# Side chains and backbone contacts in a nanobody against an Enterococcus toxin protein

How do you grip a surface made mostly of threonine, glycine, glutamine and long, basic side chains? That is the problem at this site on a polymorphic toxin type 50 domain-containing protein from Enterococcus. It spans helix, loop and strand and offers few hydrophobic side chains, so a binder has to make up for the water it strips from polar groups. All structures here are models of the target with the binder, and the outcomes are predicted from them rather than measured.

Target sequence: MKDFRYDNKYDNIRSKINAEKFNRHIRGTKEYEAYLARGTRTGQAPSYLTISAKKAQQLISENVKDFNIAKQRIDFGSNIGYYVDQKTGKTQATTVGVVHVSKTGIHIVPTRPRGG

Starting nanobody (VHH): QVQLVETGGGLVQPGGSLRLSCTASGFTFDDYGMNWVRQAPGKGLEWLSLIWAGGGPWSYADSVKGRFTISRDNAKNTLYLQMNSLQPDDTAVYFCARKGGGRAPNVLRLLDHWGQGTQVTVSS

Numbering is sequential along each chain and follows no antibody scheme.

In the starting model, the binder's CDR3 lies along target residues Arg41 to Gln44, while binder Trp47, Leu50 and Ser59 gather around target Thr40. Trp52 in CDR2 bridges two target segments, Gly43 to Ala45 and Thr88 to Gly89. Asp31 in CDR1 forms a salt bridge with target Lys90.

## G33T+L110Q

Pairing G33T in CDR1 with L110Q in CDR3 gives a much poorer predicted binder than the start. Binder Gly33 only grazes target Thr88, as binder Leu110 does target Thr42 and Gly43. The variant cannot be placed reliably on the target, so its contacts are unknown. Such light original contacts do not explain the loss, though either substitution might disturb the binder's own loops.

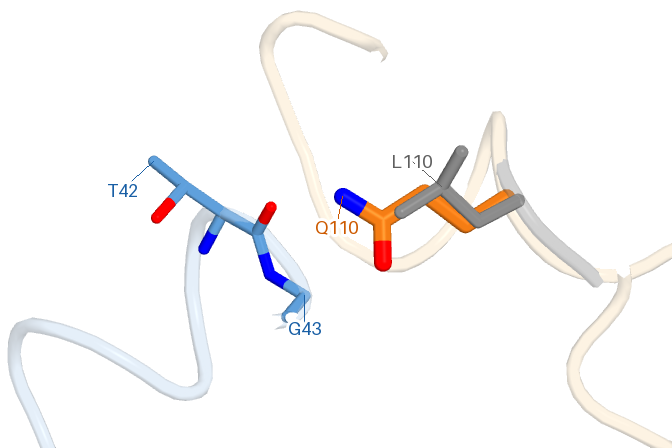
L110Q overlaid on the earlier pose near target Thr42 and Gly43, with the old side chain gray, the new one orange and target residues blue. Throughout, dashed lines are the polar contacts of just the one model drawn; some don't hold up in repeat predictions, and the text doesn't count them.

## L50S+A104L

With L50S in CDR2 and A104L in CDR3, predicted affinity decreases sharply. In the starting design, Leu50 rests against target Thr40, and Ala104 shares a backbone hydrogen bond with target Thr42. No dependable binding arrangement emerges for the variant. Serine may leave Thr40 poorly covered, or leucine may crowd the backbone pairing, but the two effects cannot be separated.

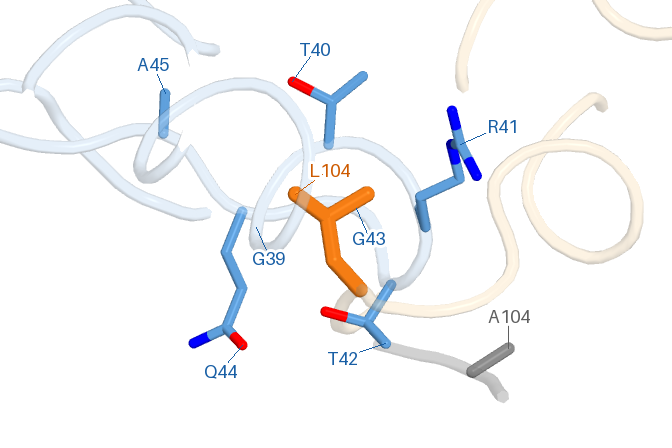
A104L laid onto the earlier pose, beside target residues Gly39 through Ala45.

## G101D+A104Q

The double CDR3 variant G101D+A104Q is expected to be a far weaker binder. Binder Gly101 lies just within reach of target Lys87, so an aspartate there looks like a plausible salt-bridge partner, but the model is too uncertain to show one. The cost could come from losing glycine's flexibility or from enlarging binder Ala104 where it meets target Thr42.

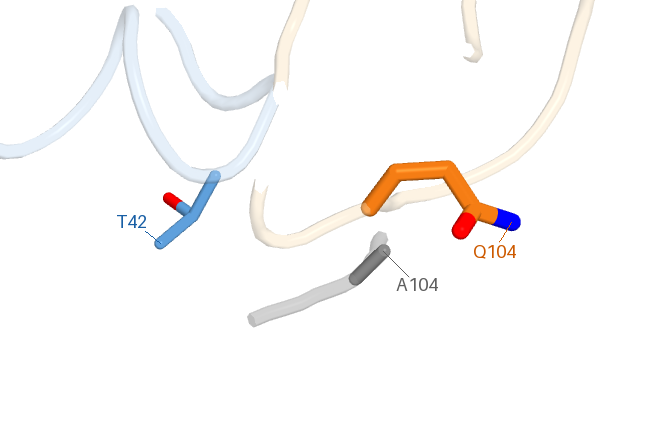
A104Q shown with target Thr42.

## V107S

On its own, V107S in CDR3 is expected to reduce affinity greatly. Binder Val107 makes a backbone hydrogen bond with target Arg41 and sits against both that residue and target Gly43. Serine has the same backbone groups, yet the variant finds no convincing position. The branched, nonpolar side chain probably provides packing and shelters the hydrogen bond from water.

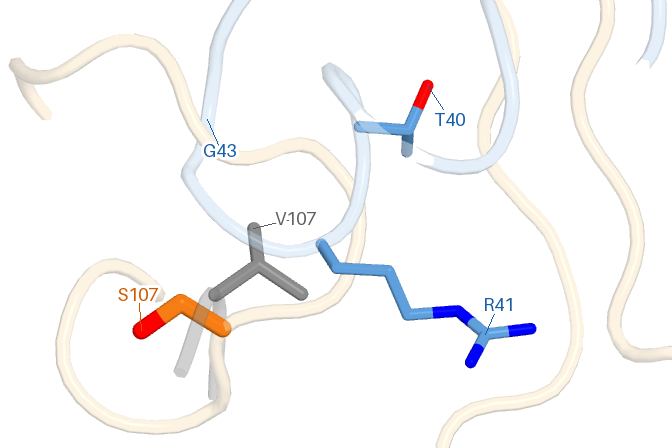
V107S superimposed on the earlier pose, with target Thr40, Arg41 and Gly43.

## L50N

The modelled interface deteriorates badly with L50N in CDR2. Leucine's contact with target Thr40 gives way to a complex too uncertain to interpret. Asparagine is close to leucine in size, but its amide needs hydrogen-bond partners when buried. This result, with the earlier variant containing L50S, suggests that the position needs a nonpolar surface, which threonine's methyl group can complement.

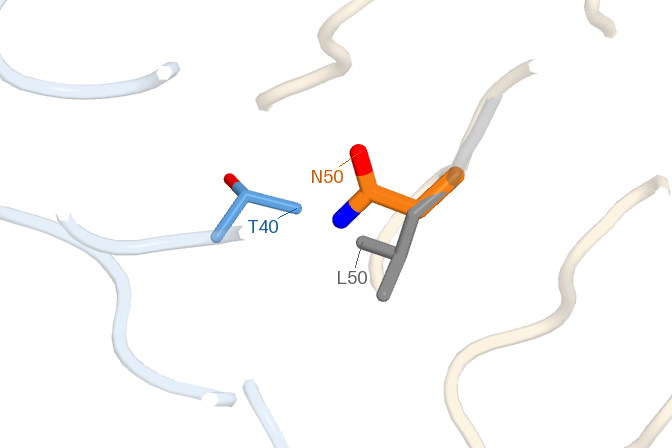
L50N placed on the earlier pose, next to target Thr40.

## G54L

G54L, also in CDR2, makes a poorer predicted binder. The backbone of binder Gly54 hydrogen-bonds to target Thr91, and the leucine variant has no well-defined fit in which to check that bond. Glycine allows tight turns and close approach, and a side chain here may interfere with either.

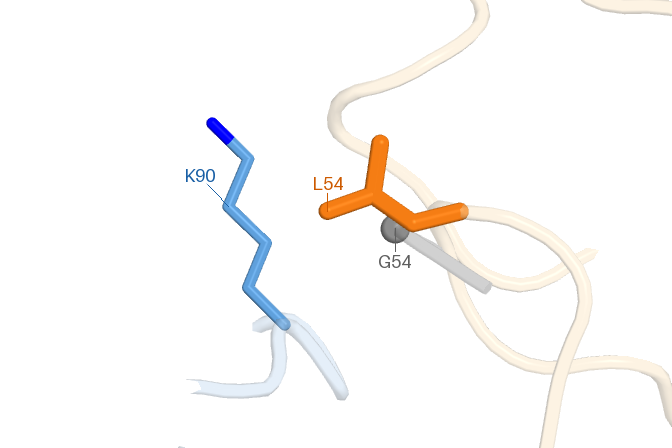
G54L overlaid on the earlier pose, near target Lys90.

## W52F+A104S

Predicted affinity decreases steeply when W52F in CDR2 is combined with A104S in CDR3. Binder Trp52 touches target Gly43, Gln44, Ala45, Thr88 and Gly89, whereas the variant cannot be confidently positioned. Phenylalanine is still aromatic but may be too small to span both segments. However, the serine replaces the alanine paired with target Thr42, so the loss cannot be assigned to the ring alone.

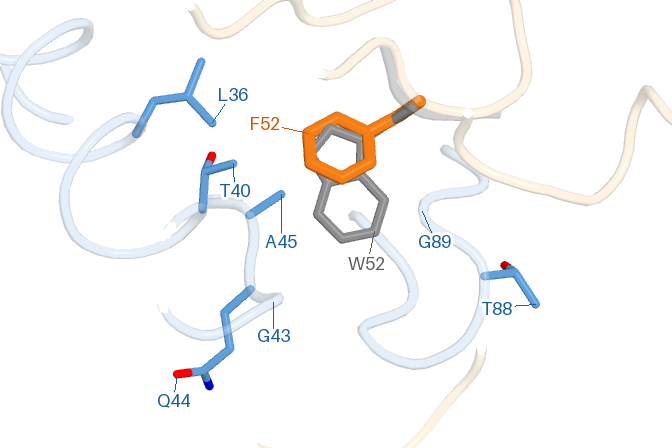
W52F on the earlier pose, among target Leu36, Thr40, Gly43 to Ala45, Thr88 and Gly89.

## A104E

The single CDR3 substitution A104E is expected to reduce affinity. Alanine's main chain pairs with that of target Thr42, and with glutamate no trustworthy contacts can be read. Backbone pairing brings two chains close, which may leave a long, charged side chain short of room or water. A preference for alanine also fits the leucine, glutamine and serine variants, although each carries a second substitution.

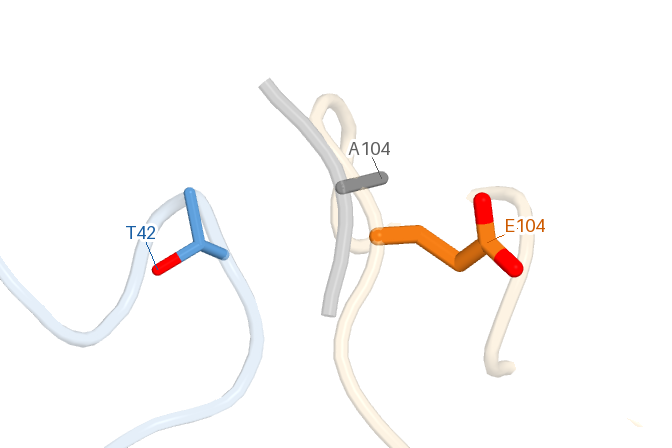
A104E alongside target Thr42.

## G54S+N106I

Combining G54S in CDR2 with N106I in CDR3 yields a much poorer predicted binder, so the start remains the best design so far. There, binder Gly54 bonds to target Thr91, and binder Asn106 only skims target Arg41. The variant's placement is unresolved. As with G54L, losing glycine may matter, but the isoleucine could also contribute.

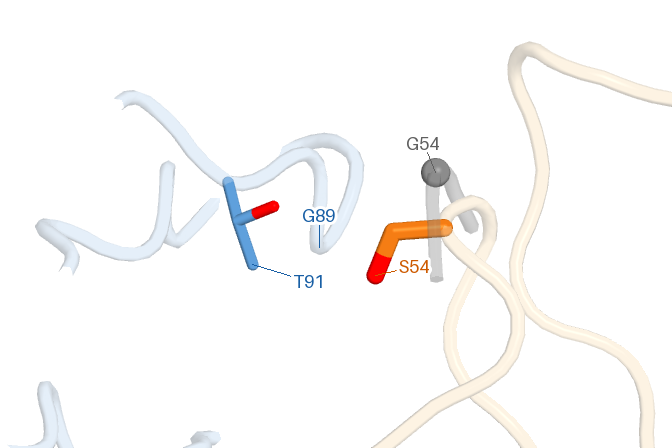
G54S laid onto the earlier pose, with target Gly89 and Thr91.

## G102V+V107I

With G102V+V107I, both in CDR3, predicted affinity increases. Binder Gly102 hardly reaches target Thr42 and Gly43, whereas Val102 lies against target Gln86 and Lys87. Both have polar tips, but their methylene groups offer a surface that suits valine. Binder Ile107 keeps the backbone bond to target Arg41, while its packing shifts from target Arg41 and Gly43 to Thr40.

Elsewhere, binder Ala53 gains packing and a backbone hydrogen bond with target Thr88, and binder Arg103 stops resting on target Thr42. A fuller hold on the target's Gln86 to Thr88 loop plausibly explains the gain, though neither substitution is tested alone. Both are carried forward.

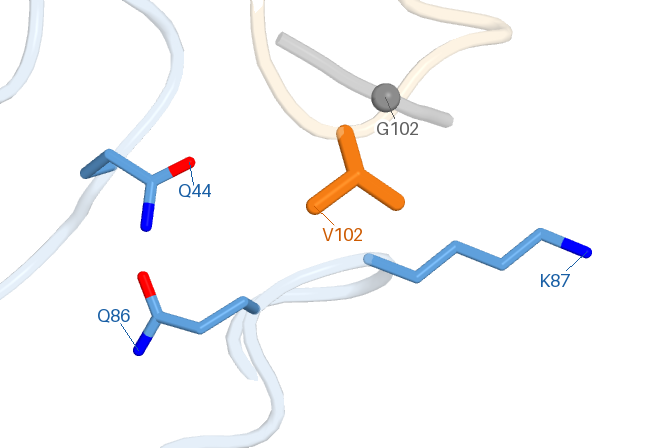
G102V with target Gln44, Gln86 and Lys87.

## P57I

The modelled interface improves when P57I is added in CDR2. Proline contacts only target Leu36, while isoleucine also reaches target Ala45 and Val84. These residues form a small hydrophobic patch, a natural partner for a branched aliphatic side chain.

The backbone of neighbouring binder Gly56 also gains a hydrogen bond to target Arg27, perhaps because removing the proline ring lets the loop adjust. Binder Ile107 loses its contact with target Thr40, but the variant becomes the best design so far.

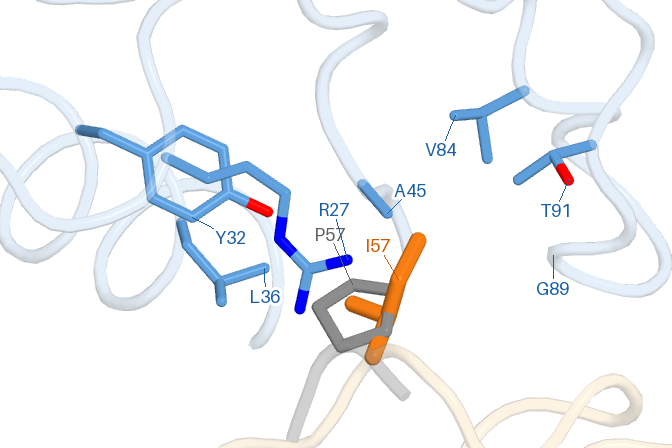
P57I surrounded by target residues including Arg27, Leu36, Ala45 and Val84.

## I57V

Shortening that same side chain with I57V is expected to give a much weaker binder. Valine keeps target Leu36 but loses Ala45 and Val84, leaving the same partner that proline has. Since valine also lacks proline's ring, reach across the patch seems a better explanation for isoleucine's advantage than backbone freedom alone. Ile57 stays.

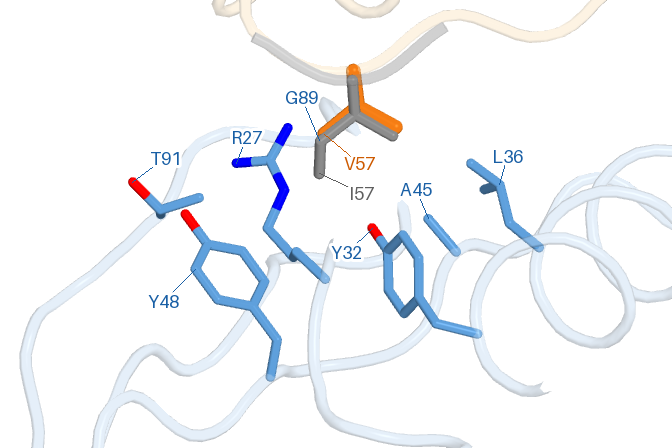
I57V with nearby target residues including Tyr32, Leu36, Ala45 and Tyr48.

## A53Y

A53Y in CDR2 brings a large decrease in predicted affinity. In the best design so far, Ala53 makes a backbone hydrogen bond with target Thr88 and nestles against Thr88 and Lys90. The tyrosine variant has no credible binding geometry. Its ring probably cannot fit where the two backbones run so close.

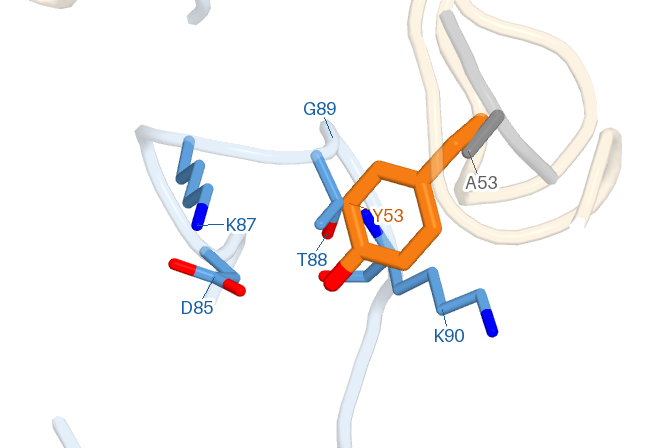
A53Y superimposed on the earlier pose, with target Asp85 and Lys87 through Lys90.

## D30A+N106D

Predicted affinity is essentially unchanged by D30A in CDR1 plus N106D in CDR3. Before and after, binder position 30 only brushes target Lys90, and position 106 does the same with target Arg41. An acid near a basic residue need not form a salt bridge, especially in water at the rim of an interface. Offsetting effects are also possible, and neither substitution is kept.

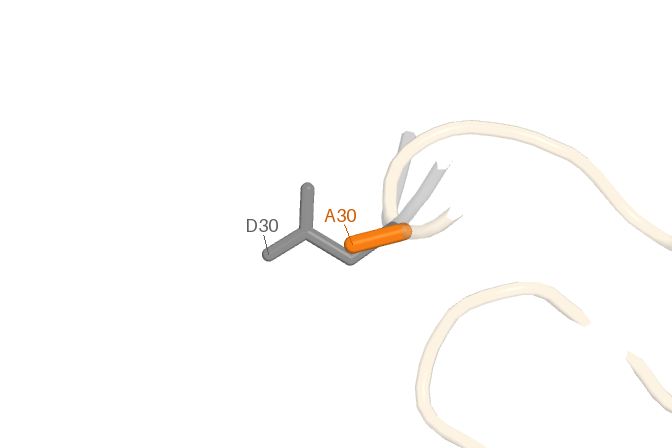
D30A, with no target residue close enough to be drawn.

## A53G

Removing a methyl group from CDR2 with A53G is expected to enhance affinity. Glycine keeps the backbone bond to target Thr88 but gives up alanine's packing against Thr88 and Lys90. Binder Trp52 also loses contact with target Thr88, while binder Asp30 gains a salt bridge to target Lys90.

The smaller residue may give that lysine room to meet the aspartate, and a shortage of space would fit the tyrosine result too. This variant is now the best design so far.

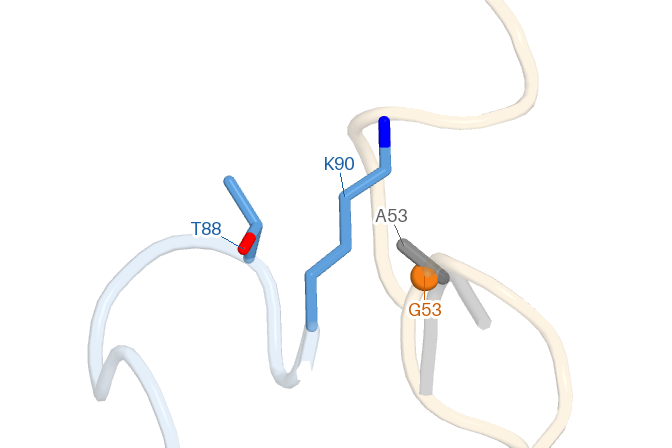
A53G beside target Thr88 and Lys90.

## V102Y+A104H

With V102Y+A104H in CDR3, the modelled interface deteriorates severely. Binder Tyr102 still touches target Lys87 but loses valine's contact with Gln86. Binder His104 retains the backbone bond to target Thr42, so the contacts explain little of so large a drop. Either ring may be too bulky for the loop, and neither is carried forward.

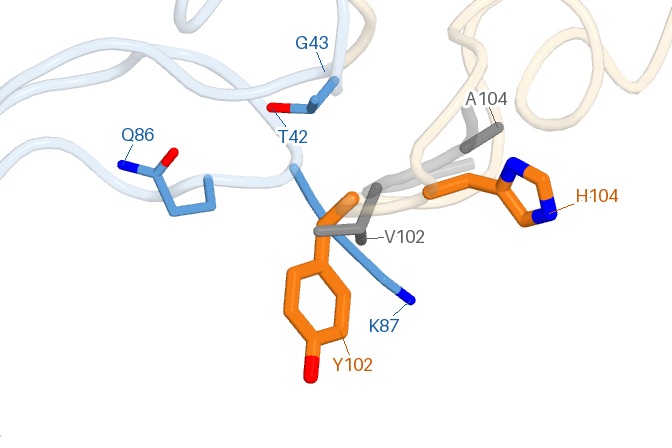
V102Y+A104H with target Thr42, Gly43, Gln86 and Lys87.

## What this target wants from a binder

The best design overall carries A53G+P57I+G102V+V107I and is expected to be a much stronger binder than the start, with a confidently modelled interface.

Final sequence: QVQLVETGGGLVQPGGSLRLSCTASGFTFDDYGMNWVRQAPGKGLEWLSLIWGGGGIWSYADSVKGRFTISRDNAKNTLYLQMNSLQPDDTAVYFCARKGGVRAPNILRLLDHWGQGTQVTVSS

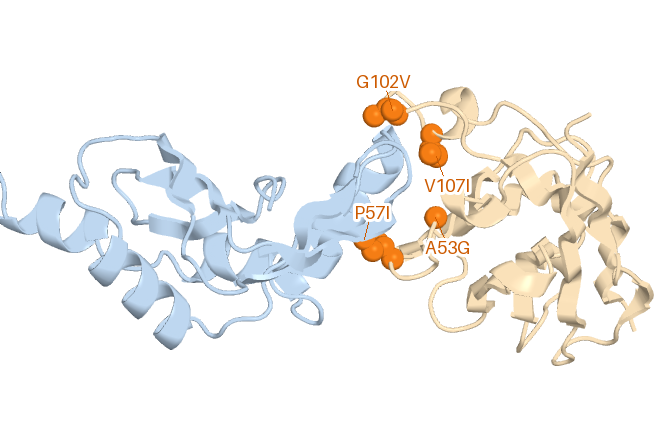
The whole final complex, with the target pale blue, the binder pale orange and the side chains that differ from the start as orange spheres.

The predictions favor aliphatic side chains of well-matched size. Binder Ile57 spans target Leu36, Ala45 and Val84, and binder Leu50 covers target Thr40. Binder Val102 and Ile107, favored as a pair, meet target Gln86 and Lys87 on one side and Arg41 on the other. Binder Trp52 provides a broad aromatic surface across target Leu36, Thr40, Gln44, Ala45 and Gly89.

Small residues are favored where backbones meet: binder Gly53 at target Thr88, and binder Ala104 at target Thr42. Glycine also appears preferable at binder position 54, although its bond to target Thr91 is absent from the final model. Polar contacts complete the modelled interface, with binder Asp30 and Asp31 pairing with target Lys90, and binder Gly56, Ser59, Lys99 and Arg103 hydrogen-bonding to target Arg27, Thr40, Gly43 and Gln44, respectively.

On the binder, the predictions argue against small polar residues at 50 and 107, a shorter side chain at 57, and added bulk at 53, 54 or 104. Shrinking Trp52 or putting an aromatic ring at 102 also looks unfavorable, though that evidence comes only from paired substitutions.